Editing a minibinder against isopentenyl-diphosphate delta-isomerase

The target is isopentenyl-diphosphate delta-isomerase from Lacticaseibacillus casei.

Target sequence: MTQSQQSHRKDEHVFLAEKYFQSVAHAGFDQVRLLHRALPETTMAAVDLKPDLPFNWQWPIYINAMTGGSPQTGKLNAQLGQLAQALGVAIASGSQSVALRDPQLVPTFATLRDHDPNGFILANVGAGHHATAAEAAVAMLKANALEIHLNAAQEVIMPEGDRDFMWQANIKSIIATSQVPIVVKEVGNGFIREDLQSLQQLGVQFVDVGGRGGTNFATIENARRSGHDFAYLQDWGQTTVESLLEARGLGLAMLATGGVRSPLDVVKALRLGAHAVGMSGLVLHHLIQTGYEATLAYFQNFLHQLRQLYALLGVTNWQELQEAPIVLSADLEHYRQARGLPGI

Starting binder: SSEEEREFEEFQEKLEEYVDKIAQEKGIDFDQLLEFMLVTIYFIMKKKGGLTPAEALELLIKYFDNNPEGIDKLKSYIENMKPASDFADIVLNS

Backbone model:
Amino acid sequence: MTQSQQSHRKDEHVFLAEKYFQSVAHAGFDQVRLLHRALPETTMAAVDLKPDLPFNWQWPIYINAMTGGSPQTGKLNAQLGQLAQALGVAIASGSQSVALRDPQLVPTFATLRDHDPNGFILANVGAGHHATAAEAAVAMLKANALEIHLNAAQEVIMPEGDRDFMWQANIKSIIATSQVPIVVKEVGNGFIREDLQSLQQLGVQFVDVGGRGGTNFATIENARRSGHDFAYLQDWGQTTVESLLEARGLGLAMLATGGVRSPLDVVKALRLGAHAVGMSGLVLHHLIQTGYEATLAYFQNFLHQLRQLYALLGVTNWQELQEAPIVLSADLEHYRQARGLPGI
Amino acid sequence: SSEEEREFEEFQEKLEEYVDKIAQEKGIDFDQLLEFMLVTIYFIMKKKGGLTPAEALELLIKYFDNNPEGIDKLKSYIENMKPASDFADIVLNS
């Protein structure tokens, strides 16, 4: 694939992600009800939003970018880095694979660090890469952690996609040599418990469930096909909420990206055991539609509303939130029971 | 640009031909070798500055031409999961 074709694909990913963006996501959050506390017995001042993670994050929110690898997506990365700095949130890069193949594209990713010089930045490579690619990805961003993404559905749909999904050895080699924490993530199809257990046996400590209901690269890649002949996979995988249920009780530190659209969705994900919540499509959508300043203002208010929701629920921290009264829909409770998953 | 596209294609073709030869000759997995060489090229460019990818590849080739044990050392780095950044230092200091 030529430089122009690689950059064109990156531009298409952003275009299609925005084209398919839905303000009402089907990530399963409507199947989760946090019960109202008429007597909250707390104060706004008592709320501590710091996530229960060893990353020293200020907020239980991070940005999952999909950008870089072209001049246009490099400009988006500059704005996303600036946004992460201004909000004080962590940010993960889009896949850096294209910059490993064409080093002249490195500035389109490195601009994240240029605009967020002291922030927590996660590098990103696919599980098809080895420890050497991980080394370069981390160095490129002076990254604090590394994401390894699992994208089997996307690769199947891509005509030029990888057909070898023997990924566990690659993940193990990256863990063994990494100088930074590793986060294994899905990209829109979520997990089942059996795969999470396999990751745990490899030594993985951090997972982003990357559930169905948000940005879906399988759908994006199908739209790039002339016949659109994988339309039957549009509902493939587990929702973000289902994937959180699959992960509960394993001892993994969970992050949750996929179809998060409101501060209430964030609090629901955190109550289901997520230690922090990632946002991709919502951030990209606001940035493209309203520009940098409006996006900053929107997310500053979003973060303030998380504090308000903790207080409303009568909790002051993540540990207390885990005990907040909750009810699952009949369909979601059926899923939990059919899969033999832990109680809420 | 069209010129940058041609230069990239020439770089990619030369690198892949060189990698294929070494991978076949030394029994190294092609993808693993390609990845290691690309990352070594990245670190050469980062450490020296002002180099194109093609120029960094030429430094790597020159190192191998001038150091008969260089390819075996590279193979050892891959097999023992040693950092490509350290290998780039060897090339630049040779």

Every structure and outcome here is computed by a prediction model, not measured in an experiment.

1. Are P53L and A84N together likely to make the starting binder stickier toward the target? Result: No, likely far less sticky. Binder Pro53 rests against target Pro103 and Gln104, while the backbone of binder Ala84 hydrogen-bonds to target Glu135. The edited binder cannot be placed reliably, and either edit could be responsible. The starting binder remains the working design.

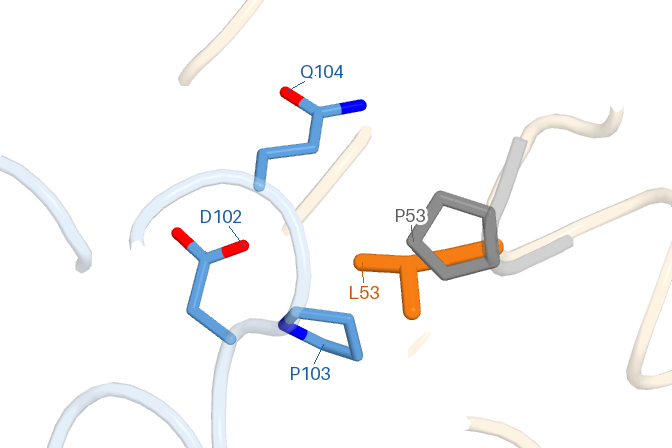
P53L overlaid on the earlier pose near target Pro103 and Gln104, with the old side chain gray, the new one orange and target residues blue. The close-ups each come from a single predicted structure, whose polar contacts are dashed; only those that persist from model to model count as bonds in the text.

2. Were the binder to carry Q12I and E35H, how would it fare against the working design? Result: Likely far worse. Binder Gln12 only grazes target Met1, but binder Glu35 hydrogen-bonds to target His129 and the backbones of His130 and Ala133. No dependable binding position emerges. Histidine probably cannot reproduce those bonds, though the edits are not separated here.

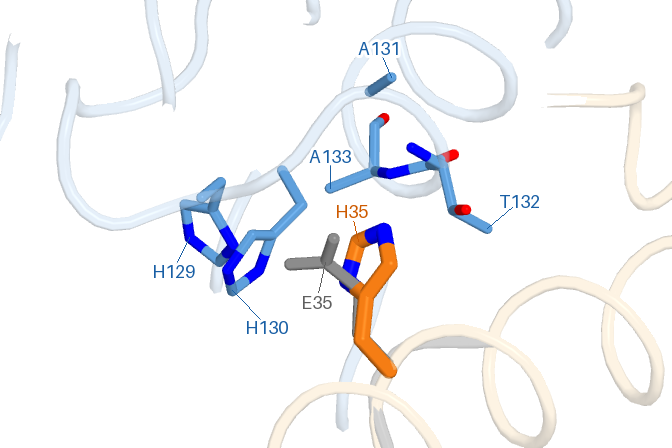
E35H overlaid on the earlier pose near target His129, His130 and Ala133.

3. Is Q12R with Y42E expected to be affinity-enhancing or affinity-reducing? Result: Expected to be strongly reducing. Binder Tyr42 lies against target Val106, Ala136 and Met140 and hydrogen-bonds to the Met140 backbone. The variant has no convincing fit. Putting a charge on this greasy patch is a plausible cause, although Q12R may contribute.

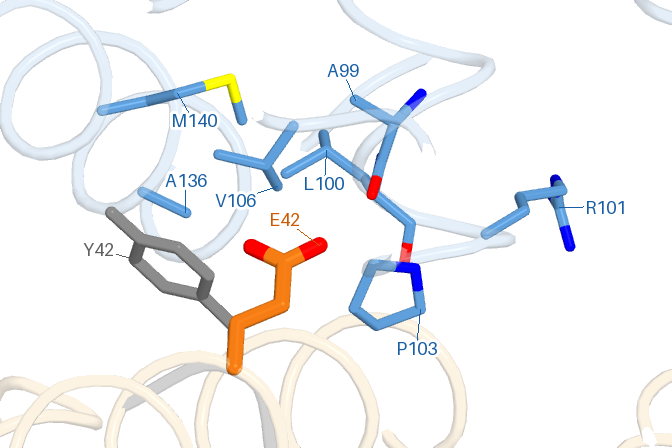
Y42E overlaid on the earlier pose near target Val106, Ala136 and Met140.

4. Is M45D likely to make the binder stickier? Result: No, likely less sticky. Binder Met45 touches target Pro103, whereas the shorter, charged aspartate finds no lasting partner. Binder Glu5 also loses its hydrogen bond to target Ser4, and binder Tyr42 loses its contact with target Ala136 and its bond to Met140. The methionine may help seat the wider interface.

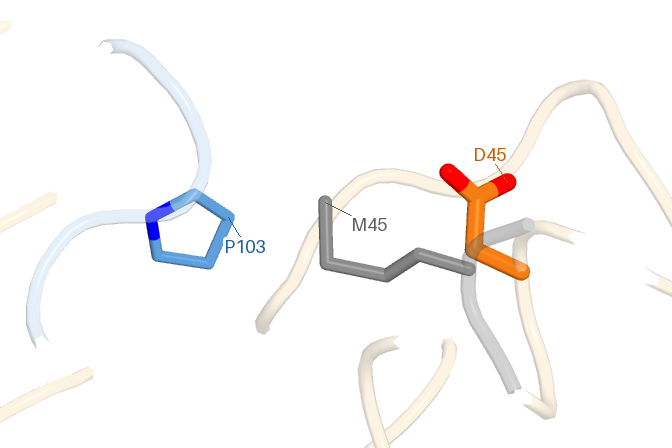
M45D beside target Pro103.

5. How would a binder carrying F8D and E35Q compare with the working design? Result: Likely much worse. Binder Phe8 sits against target Gln3 and Asp102, so aspartate could bring two negative charges together. Meanwhile, E35Q removes the charge from the binder's hydrogen-bonding Glu35. The variant's placement is too uncertain to show which matters more.

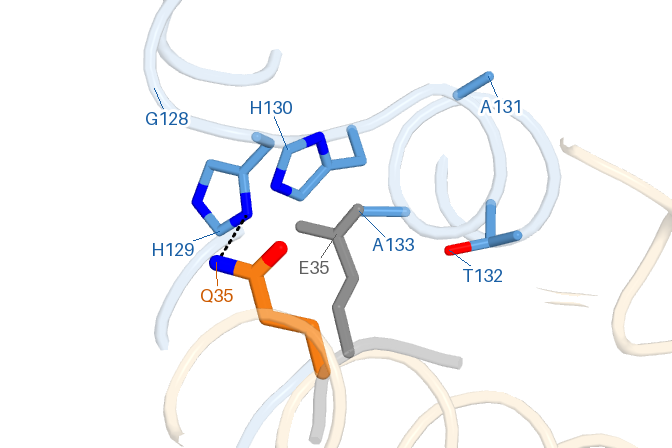
E35Q near target His129, His130 and Ala133.

6. Should we expect E5F to enhance or reduce affinity? Result: Expected to reduce it. Binder Glu5 hydrogen-bonds to target Ser4. Phenylalanine still touches Ser4 and also reaches target Thr2, but its ring cannot make that bond. The polar interaction seems worth more than the added contact.

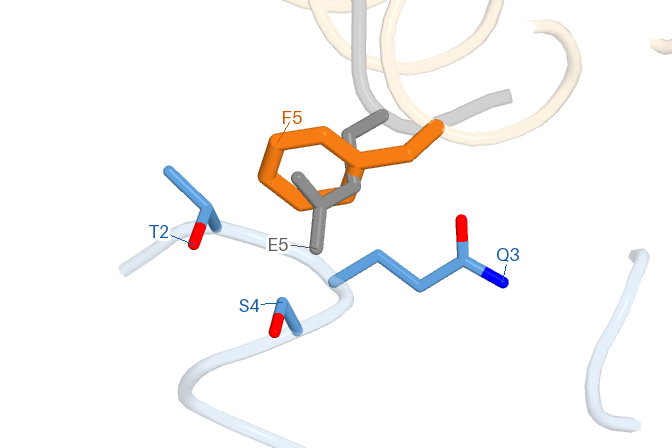
E5F beside target Thr2, Gln3 and Ser4.

7. Are F8E and E13M likely to give a stickier binder? Result: No, likely a less sticky one. Binder position 13 has no stable target contact before or after. At position 8, glutamate gives up target Gln3 and sits against the like charge of Asp102, suggesting repulsion. Binder Gln12 gains a hydrogen bond to the target's Arg101 backbone, but binder Glu5 loses its bond to target Ser4, and binder Tyr42 leaves target Ala136.

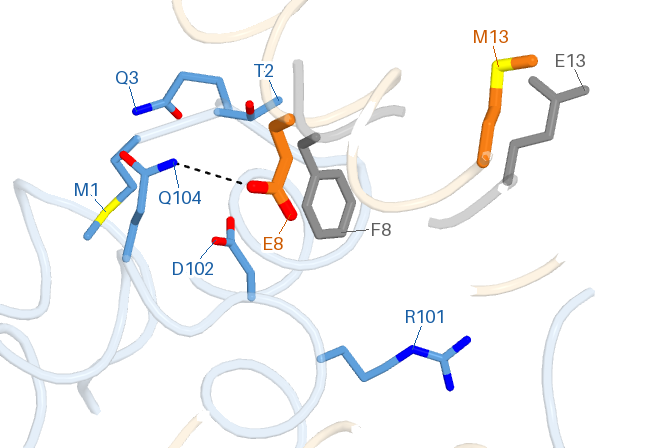
F8E and E13M with target Gln3, Arg101 and Asp102.

8. Were the binder to carry L38E, how would it fare relative to the working design? Result: Likely better. Both leucine and glutamate lean on target Arg101. Elsewhere, binder Glu35 gains packing against target His129, while binder Lys46 loses its hydrogen bond to the target's Ala139 backbone. Charge attraction may help, but no salt bridge appears, and a long polar side chain may simply suit this spot. L38E joins the working design.

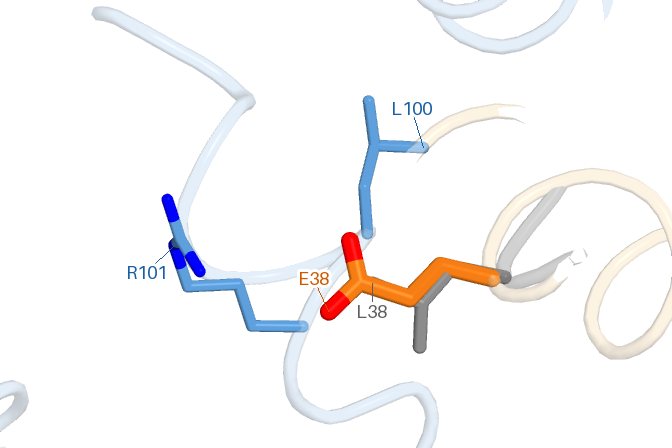
L38E beside target Leu100 and Arg101.

9. Is F36I expected to raise or lower affinity? Result: Expected to lower it sharply. Binder Phe36 and its replacement both touch target Thr132, but neighboring binder Glu35 loses its hydrogen bond to the target's Ala133 backbone. Exchanging a flat ring for a branched side chain may shift how this helix sits.

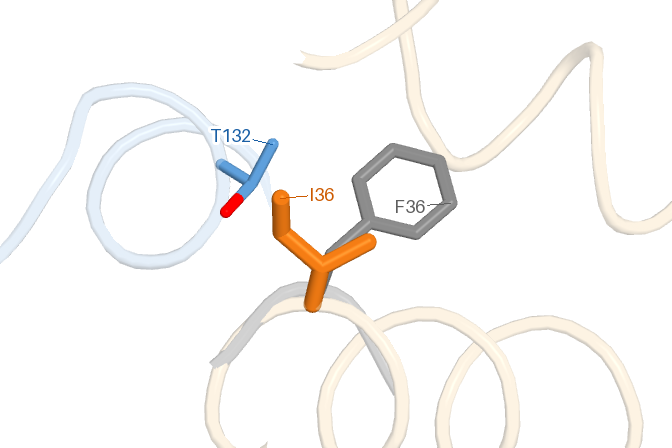
F36I beside target Thr132.

10. Is E35Q alone likely to make the binder stickier? Result: No, likely much less sticky. Binder Glu35 bonds to target His129, His130 and Ala133, and with glutamine the model finds no trustworthy arrangement. Glutamine is similar in size, but it is neutral and trades a hydrogen-bond acceptor for a donor. The site appears to need the carboxylate itself.

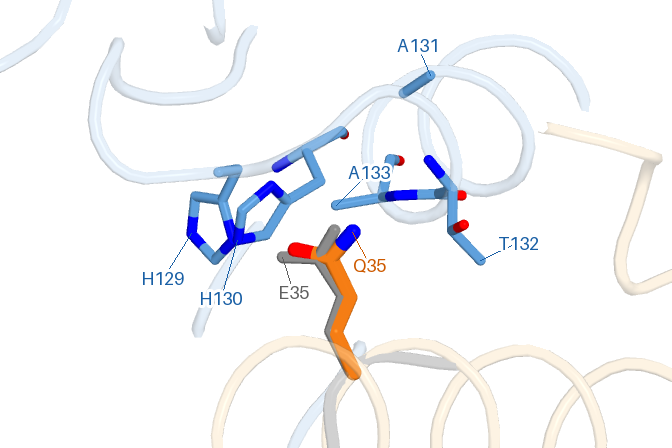
E35Q overlaid on the earlier pose near target His129, His130 and Ala133.

11. With Y42I, how would the binder compare with the working design? Result: Likely far worse. Binder Tyr42 covers target Val106, Ala136 and Met140, while the isoleucine variant cannot be positioned with confidence. Being hydrophobic is apparently not enough, and the patch may need the reach and breadth of a ring.

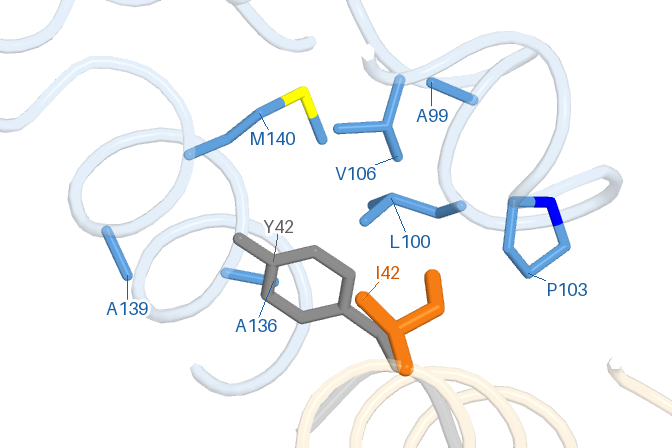
Y42I overlaid on the earlier pose near target Val106, Ala136 and Met140.

12. Is Q32E expected to be affinity-enhancing or affinity-reducing? Result: Expected to be greatly reducing. Binder Gln32 touches target His130, and so does glutamate. An extra negative charge one turn from binder Glu35 may be unwelcome, but the contacts do not explain the drop.

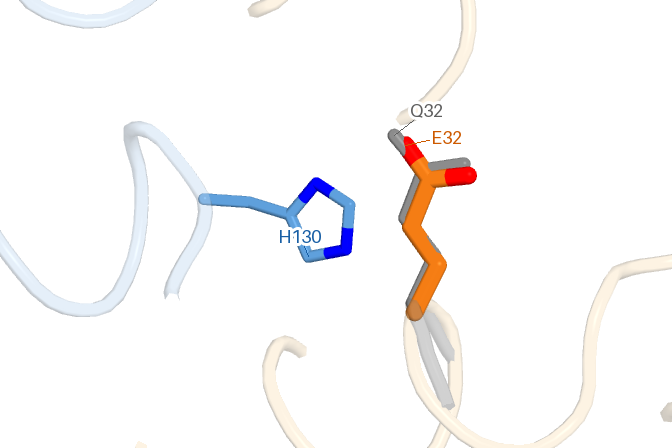
Q32E beside target His130.

13. Are E38R and Y42F together likely to make the binder stickier? Result: Yes, likely stickier. Binder Phe42 keeps the tyrosine's contacts with target Val106, Ala136 and Met140. The hydrogen bond to Met140 is already absent in the working design, so dropping the hydroxyl may cost little. Binder Arg38 stays against target Arg101 despite their like charges, which argues against a simple charge explanation for step 8. Neither edit can be credited alone, and both enter the working design.

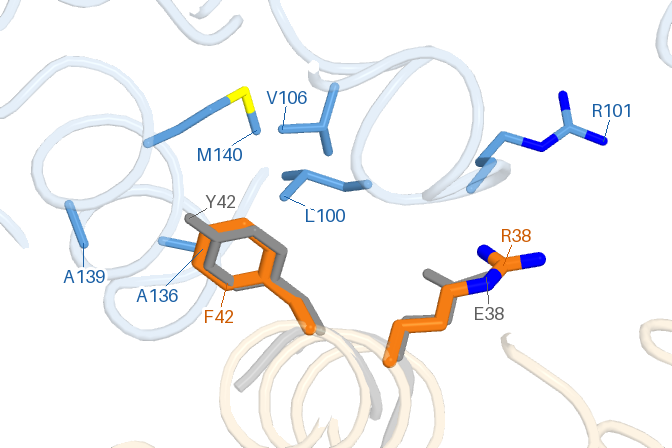
E38R and Y42F with target Arg101, Val106, Ala136 and Met140.

14. Were the binder to carry P53L and A84R, how would it fare against the working design? Result: Likely much worse. Binder Pro53 touches target Pro103, and the binder's Ala84 backbone bonds to target Glu135. After the edits, no reliable complex is predicted. Sharing P53L with step 1 casts suspicion on losing the rigid proline, but position 84 changes both times.

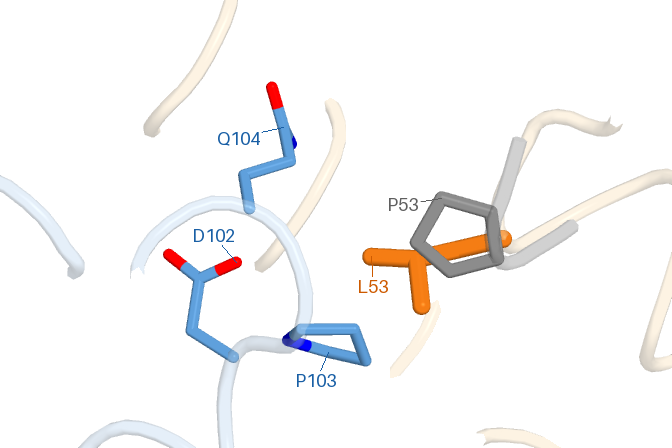
P53L overlaid on the earlier pose near target Asp102, Pro103 and Gln104.

The best design is the one from step 13. It differs from the start by L38R and Y42F, has a confidently modelled interface, and is predicted to bind far better.

Final binder: SSEEEREFEEFQEKLEEYVDKIAQEKGIDFDQLLEFMRVTIFFIMKKKGGLTPAEALELLIKYFDNNPEGIDKLKSYIENMKPASDFADIVLNS

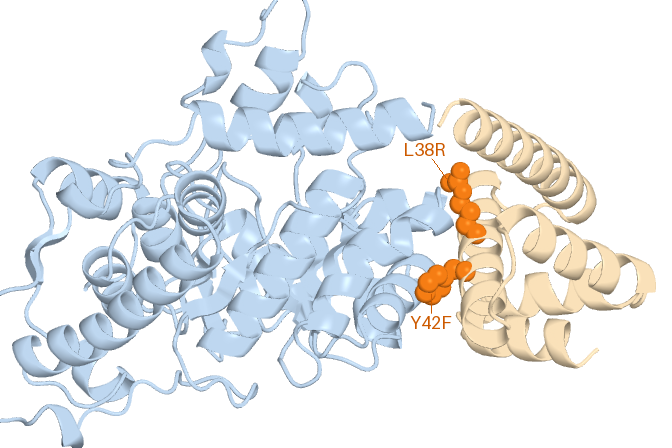
The final complex, with the target pale blue, the binder pale orange and the changed side chains, Arg38 and Phe42, as orange spheres.

The predictions favor an interface built around the binder's second helix. They call for glutamate at position 35, bonding to target His129 and the nearby backbone, and an aromatic ring at 42 over target Val106, Ala136 and Met140. Binder Gln32, Phe36 and Met45 each do better than the one replacement tried. Position 38 is more permissive, accepting glutamate or, alongside Phe42, arginine.

On the binder's first helix, the predictions favor a hydrogen-bonding Glu5 and probably Phe8. Binder Pro53 and Ala84 look worth keeping, though they are only edited together. Binder Val39, Phe43, Met81 and Ser85 also meet the target but remain untested.

The changes to avoid in the binder are neutralizing Glu35, swapping the rings at 36 or 42 for isoleucine, and putting phenylalanine at 5 or acids at 32 or 45. Acids at 8 and 42 also look unfavorable, although that evidence comes only from paired edits.